Mutating a minibinder against a Deinococcus DUF1572 protein

The target is a DUF1572 domain-containing protein from Deinococcus.

Target sequence: MRSVKALGDGALAQLRETEIGTALSAEGNSAGVVVQHLAGNMRSRWGGLSHGYTAAEGETGTRNRDAEFEPRLANLSEVLAEWEAGWAVFFSALDHLTPADLTRPLTIRSEVHTVLEAIQRQVAHYSGHVYQLIFLVKTLRGAEWQTLSIARGESAAFNAQMQERQTPERQTQERNG

Starting binder sequence: MSEIEERIEIIEKALDNVIEEYEEFNKFADSISDPEDDPDLAYARRKIRKVFMELYEFIRSVLEELKKELEEEKKKKS

The predicted pose of the binder on its target:
Amino acid sequence: MRSVKALGDGALAQLRETEIGTALSAEGNSAGVVVQHLAGNMRSRWGGLSHGYTAAEGETGTRNRDAEFEPRLANLSEVLAEWEAGWAVFFSALDHLTPADLTRPLTIRSEVHTVLEAIQRQVAHYSGHVYQLIFLVKTLRGAEWQTLSIARGESAAFNAQMQERQTPERQTQERNG
Amino acid sequence: MSEIEERIEIIEKALDNVIEEYEEFNKFADSISDPEDDPDLAYARRKIRKVFMELYEFIRSVLEELKKELEEEKKKKS
């Protein structure tokens, strides 16, 4: 799942401040709403499990899902913070679960599932929204979109090492034009 | 049915379920974009498919361990 988050990281890195509330259609969700929905789902589903399995519900009936689709995030900094916070809860739960926990019960909206079924369901759900986010932000960028197939972590590390020095010989020779 | 056999049955159903969840992802993704037309979205699909493949292999490894435990339990009783 970290590779799926990295795809979303790449898309959100290209999102502009003025676009967090922009939908592609009157009925579509903006990037801000998609992030808000994802993070809300991650906190609700995995918040009780972020320190290991308990017999507690994996989701409570007090969650207001409709409020997740009401825009609450006012700026890009809040969108990115919400994104990171949601994934941190999800990864903490996965990191603390054991193989023995996988067959244990987890209640979702008053239905009994297994921990493993919840993981499988949410892998598909989060992947779908990350895919949606890429489509949305790429459409908004148009010709200025930067391809995600560049190794994001390697590019970030390379840029951090090189920006301070401005090393023209290495940079200009690589461009060859 | 023993506890190990009950866990094996749950994990066997999970193998089928991961395939179904991957198909649901593909249906959703196809409703957004054509799989053949966009290299960035095609790249995203490949990365996501790899996650589902890794999840499937993990579930299969859990199943194999449970089957070994069942066989060892039967040997101790015979």

Every structure and every effect on binding described here is computed, not measured.

With the starting binder as the baseline, what happens if its first helix takes I to L at position 10 and F to S at position 28?

Prediction: The modelled interaction gets weaker. L10 still lies against target T103 and also reaches T114. Serine, however, cannot cover target G128 and Q132 as the F28 ring does, and binder N17 loses its hydrogen bond to target Q120. The missing ring is the likelier cause, though the mutations are not tested separately.

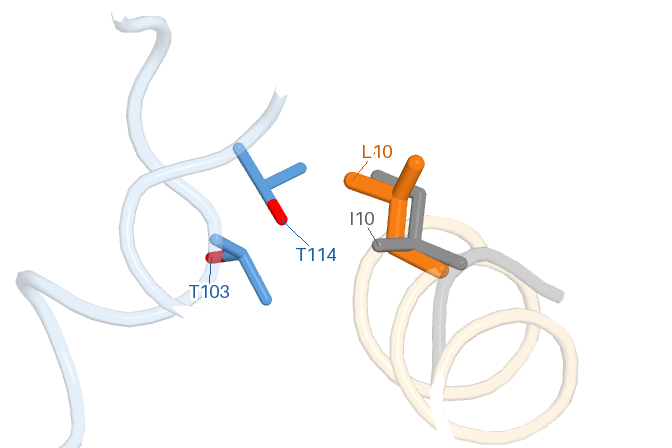
I to L at position 10 beside target T103 and T114, with the old side chain gray, the new one orange and target residues blue. Each close-up shows one of several predicted models, with close polar atoms joined by dashes; the description keeps to bonds found in a majority of the models.

Suppose the binder takes I to M at position 10, F to K at position 25 and Y to N at position 43. How does it fare?

Prediction: It is a far poorer predicted binder, with no reliable placement on the target. In the baseline, F25 covers target S127, G128 and Y131, while Y43 meets L7, L148 and S149. Trading both rings for polar groups may be costly, but there are no new contacts to confirm this.

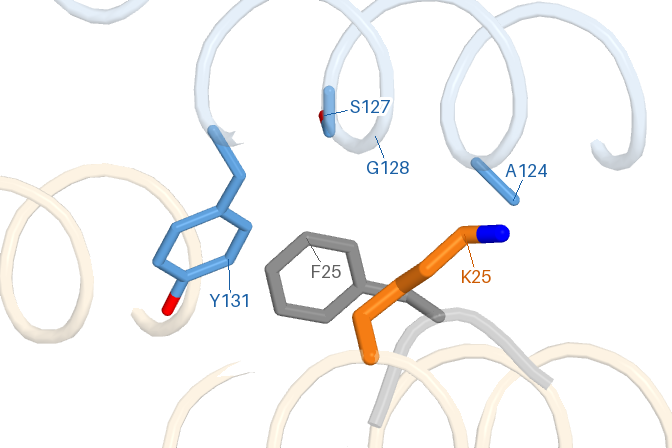
F to K at position 25, with target A124, S127, G128 and Y131.

What about A to Q at position 14, L to V at position 41 and Y to M at position 43?

Prediction: The modelled interaction gets much weaker, and again no trustworthy complex forms. Baseline A14 sits against target L116, where glutamine may not fit, and valine may fall short of the Y131, I134 and F135 patch that L41 touches. Neither guess can be separated from the change at 43.

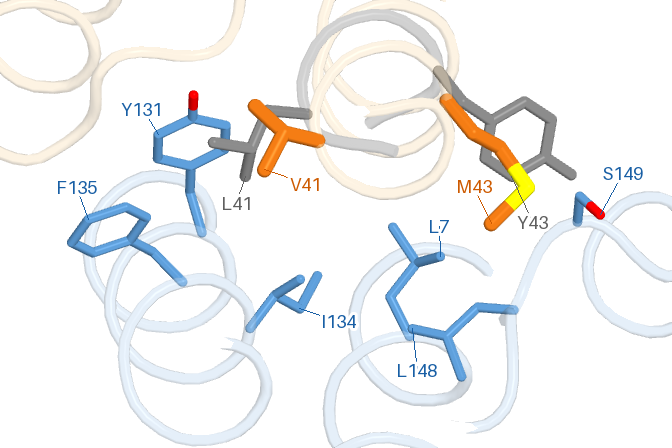
Y to M at position 43 and L to V at position 41, with target L7, Y131, I134, F135, L148 and S149.

In the binder's second helix, what follows from K to E at position 47 and I to V at position 48?

Prediction: The modelled interaction is about the same, so the baseline stays. E47 rests on target L7 as lysine does, suggesting that this contact depends on the carbon stem more than the charge. The shorter V48 gives up L7 but keeps S127.

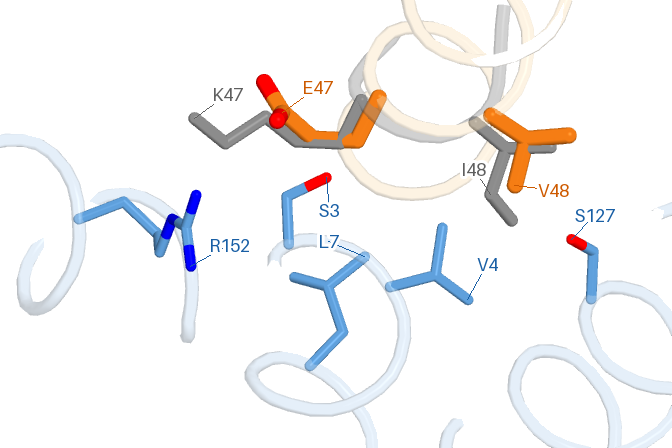
K to E at position 47 and I to V at position 48, with target S3, V4, L7, S127 and R152.

Now take K to R at position 13, E to K at position 24 and I to T at position 59. Which way does the design move?

Prediction: It is a better predicted binder and becomes the baseline, carrying all three mutations forward. R13 forms a salt bridge with target E117, where lysine has no lasting contact. T59 stays against target L116 and adds a hydrogen bond to Q120, which isoleucine's side chain cannot offer. Position 24 makes no persistent contact either way. The new polar pairings plausibly explain the gain, though neither is isolated.

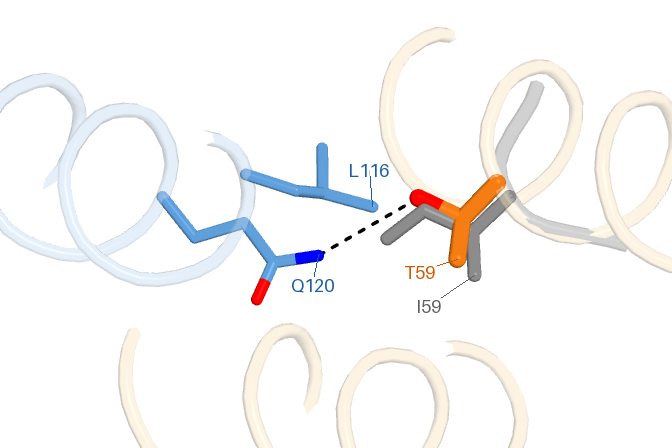
I to T at position 59, with target L116 and Q120.

How does this baseline respond to I to T at position 11, V to L at position 18 and L to F at position 41?

Prediction: The modelled interaction weakens sharply. T11 only grazes target T103, which isoleucine sits against. L18 still touches target Q120, but the backbone hydrogen bond there is gone. F41 keeps leucine's partners and extends to target K138, while binder D38 no longer nestles against that lysine. Crowding may contribute, but the blame cannot be assigned.

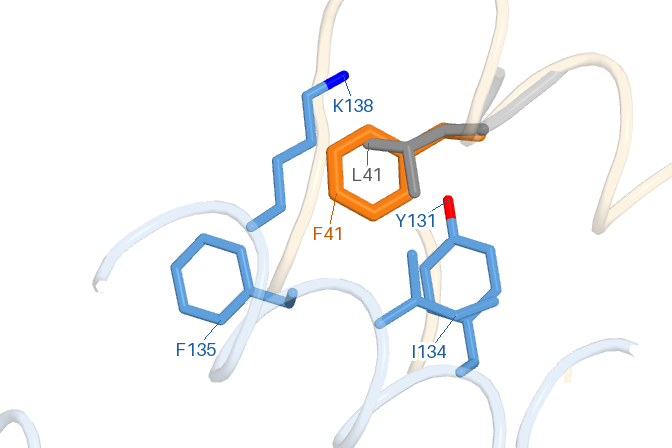
L to F at position 41, with the old binder laid onto the new pose and target Y131, I134, F135 and K138 drawn.

What comes of E to Q at position 21 together with K to E at position 47?

Prediction: The design is a comparable predicted binder, and neither mutation is kept. Q21 lies along target Q120 and R121 just as the similarly shaped glutamate does, and E47 again rests on L7. These contacts seem to survive a change of charge.

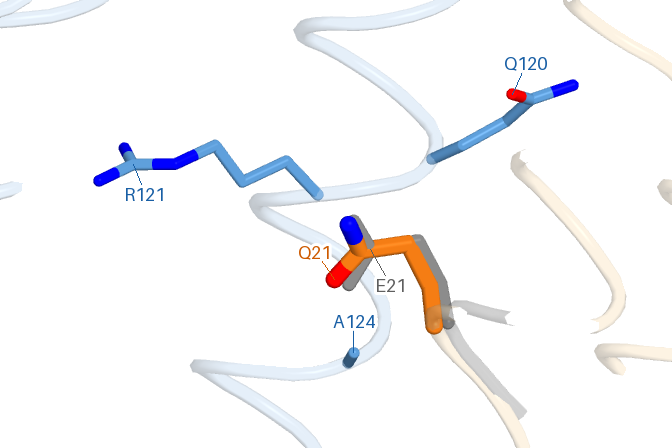
E to Q at position 21, with target Q120, R121 and A124.

Consider the second helix with I to A at position 48, L to F at position 55 and F to L at position 58. What is the result?

Prediction: This is a poorer predicted binder. A48 loses target L7 and only brushes V4 and S127. F55 keeps V123 but trades Q120 for I119, and L58 fails to reach L102 as phenylalanine does. All three remain hydrophobic, so size and shape probably matter here too.

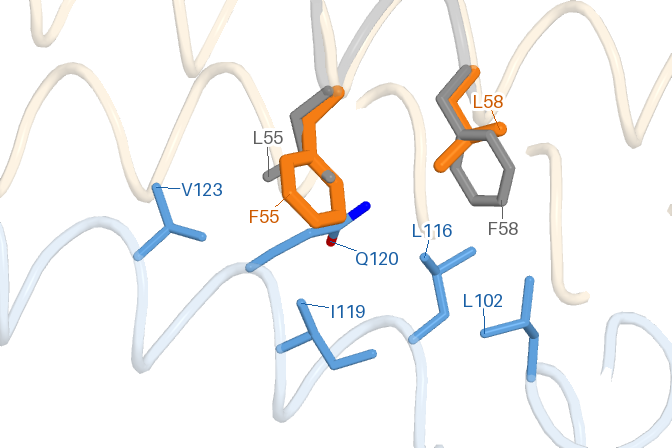
L to F at position 55 and F to L at position 58, with target L102, L116, I119, Q120 and V123.

And if the binder takes A to K at position 29, D to P at position 40 and Y to E at position 43?

Prediction: The modelled interaction gets weaker. D40 makes a salt bridge with target K138 and hydrogen bonds to W145, T147 and the L148 backbone. Proline has no carboxylate and merely leans on K138 and W145. E43 keeps S149 but loses L7 and L148, while K29 retains alanine's contact with Y131. The losses at 40 and 43 are the natural suspects.

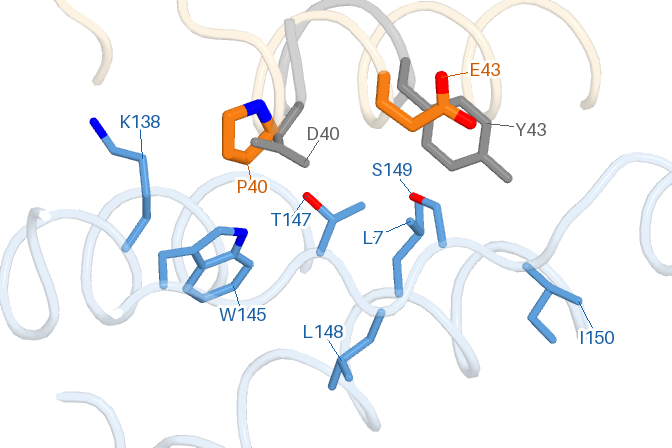
D to P at position 40 and Y to E at position 43, with target L7, K138, W145, T147, L148, S149 and I150.

Where do V to S at position 51, F to L at position 52 and L to F at position 55 lead?

Prediction: They give a much poorer predicted binder. S51 swaps a nonpolar contact with target V4 for a hydrogen bond to the M1 backbone. L52 keeps V123 but loses A124, and F55 leaves Q120 and V123 for I119. Binder T59 also slips off target L116. One new hydrogen bond apparently cannot repay so much disturbed packing.

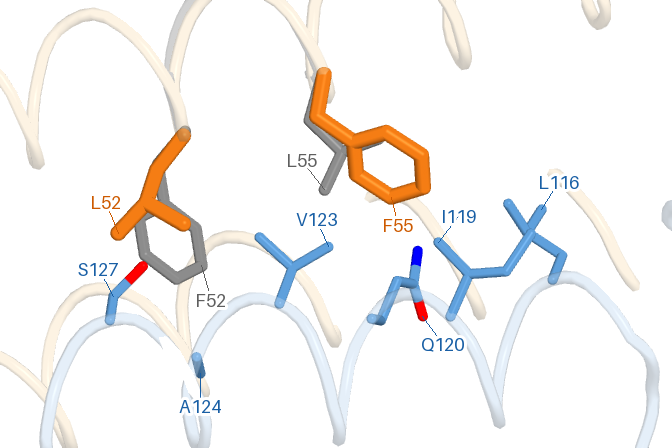
L to F at position 55 and F to L at position 52, with target L116, I119, Q120, V123, A124 and S127.

What is the effect of R to W at position 13 with Y to E at position 43?

Prediction: The modelled interaction is weaker. Tryptophan cannot reproduce arginine's salt bridge with target E117, and E43 gives up tyrosine's hold on L7, L148 and S149. Neither new residue finds a stable partner, so either could be responsible.

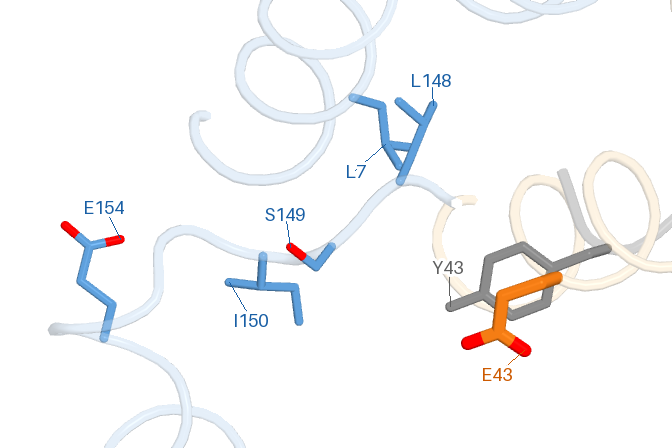
Y to E at position 43, with target L7, L148, S149, I150 and E154.

How about N to D at position 17, F to S at position 25 and, in the binder's loop, S to M at position 33?

Prediction: The design is a far poorer predicted binder. D17 loses asparagine's hydrogen bond to target Q120 and puts a negative charge near E117. S25 scarcely reaches the surface around S127 and Y131 that the ring covers. M33 touches target F135 but forfeits serine's hydrogen bond to Y131. Repulsion and lost contacts probably add up.

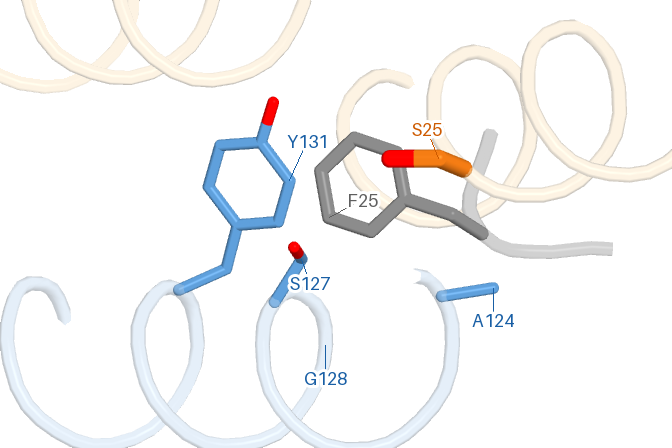
F to S at position 25, with target A124, S127, G128 and Y131.

What if the first helix takes R to M at position 13, N to D at position 17 and V to I at position 18?

Prediction: The modelled interaction weakens. M13 has no charge to pair with target E117, D17 only skims Q120, and I18 touches Q120 without the backbone hydrogen bond seen with valine. The combined loss suggests that the polar network around these two target residues matters.

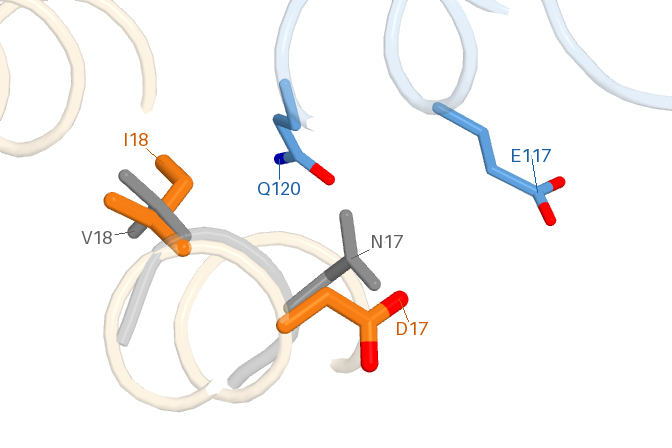
N to D at position 17 and V to I at position 18, with target E117 and Q120.

What happens when I to L at position 10 is paired with E to Q at position 21?

Prediction: The modelled interaction gets stronger, and both mutations enter the baseline. L10 touches target T103 and T114, and Q21 touches Q120 and R121, the same partners as before, so the contacts do not explain the gain. Each mutation has appeared in another combination without improvement, a reminder that a trial judges the whole set.

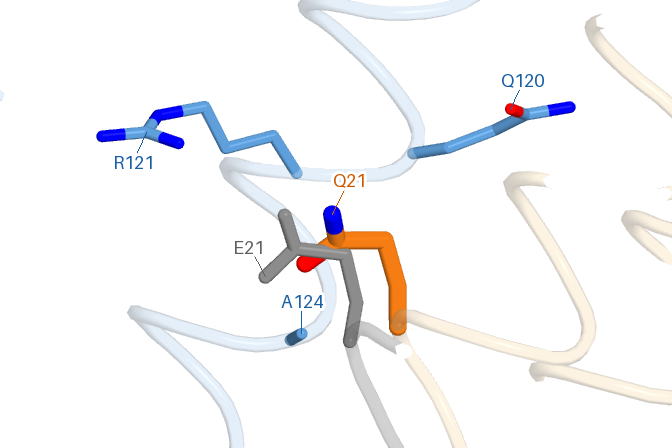
E to Q at position 21, with target Q120, R121 and A124.

How does the design fare with Y to L at position 43 and I to V at position 48?

Prediction: The modelled interaction is essentially unchanged, and the baseline stands. L43 keeps tyrosine's contacts with target L7, L148 and S149, so a ring seems unnecessary there. V48 holds S127 and exchanges L7 for V4.

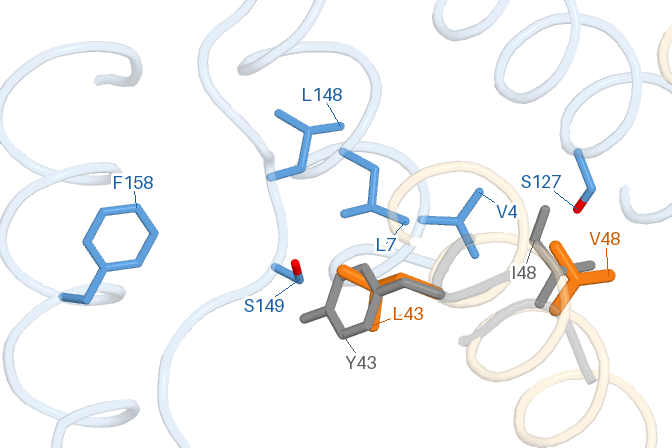
Y to L at position 43 and I to V at position 48, with target V4, L7, S127, L148, S149 and F158.

The best design, a better predicted binder than the start, carries I to L at position 10, K to R at position 13, E to Q at position 21, E to K at position 24 and I to T at position 59.

Final binder sequence: MSEIEERIELIERALDNVIEQYEKFNKFADSISDPEDDPDLAYARRKIRKVFMELYEFTRSVLEELKKELEEEKKKKS

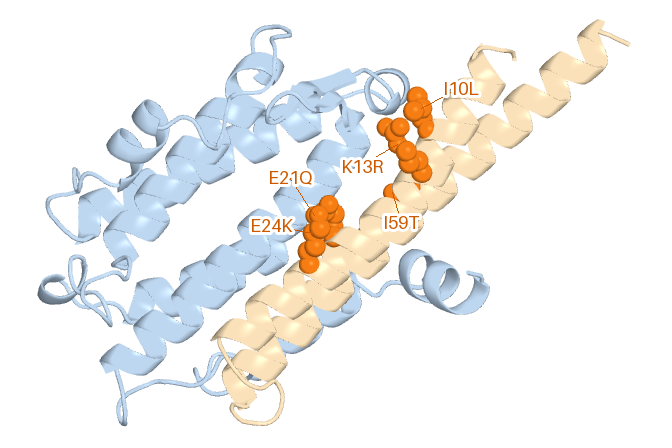
The whole final complex, with the target pale blue, the binder pale orange and side chains that differ from the start as orange spheres.

So what does this target want from a binder? Because the mutations come in groups, the preferences at single positions are inferences. The predictions favor well-fitted nonpolar side chains along both binder helices: L10 and I11 on target T103, small A14 on L116, and the F25 and F28 rings over G128. They also favor L41 on target Y131, I134 and F135, V51 on V4, F52 and L55 on V123, and F58 on L102.

Among polar partners, the predictions favor binder R13 opposite target E117, neutral N17 and T59 hydrogen bonding to Q120 with V18 alongside, S33 bonding to Y131, and D40 engaging K138 and the target's W145 to L148 loop. There appears to be room for tyrosine or leucine at binder position 43, either charge at 47, and isoleucine or valine at 48. The changes to avoid are those recurring in poorer predicted binders: polar replacements for the rings at 25 and 28, acids at 17 or 43, an uncharged residue at 13, and phenylalanine at 55.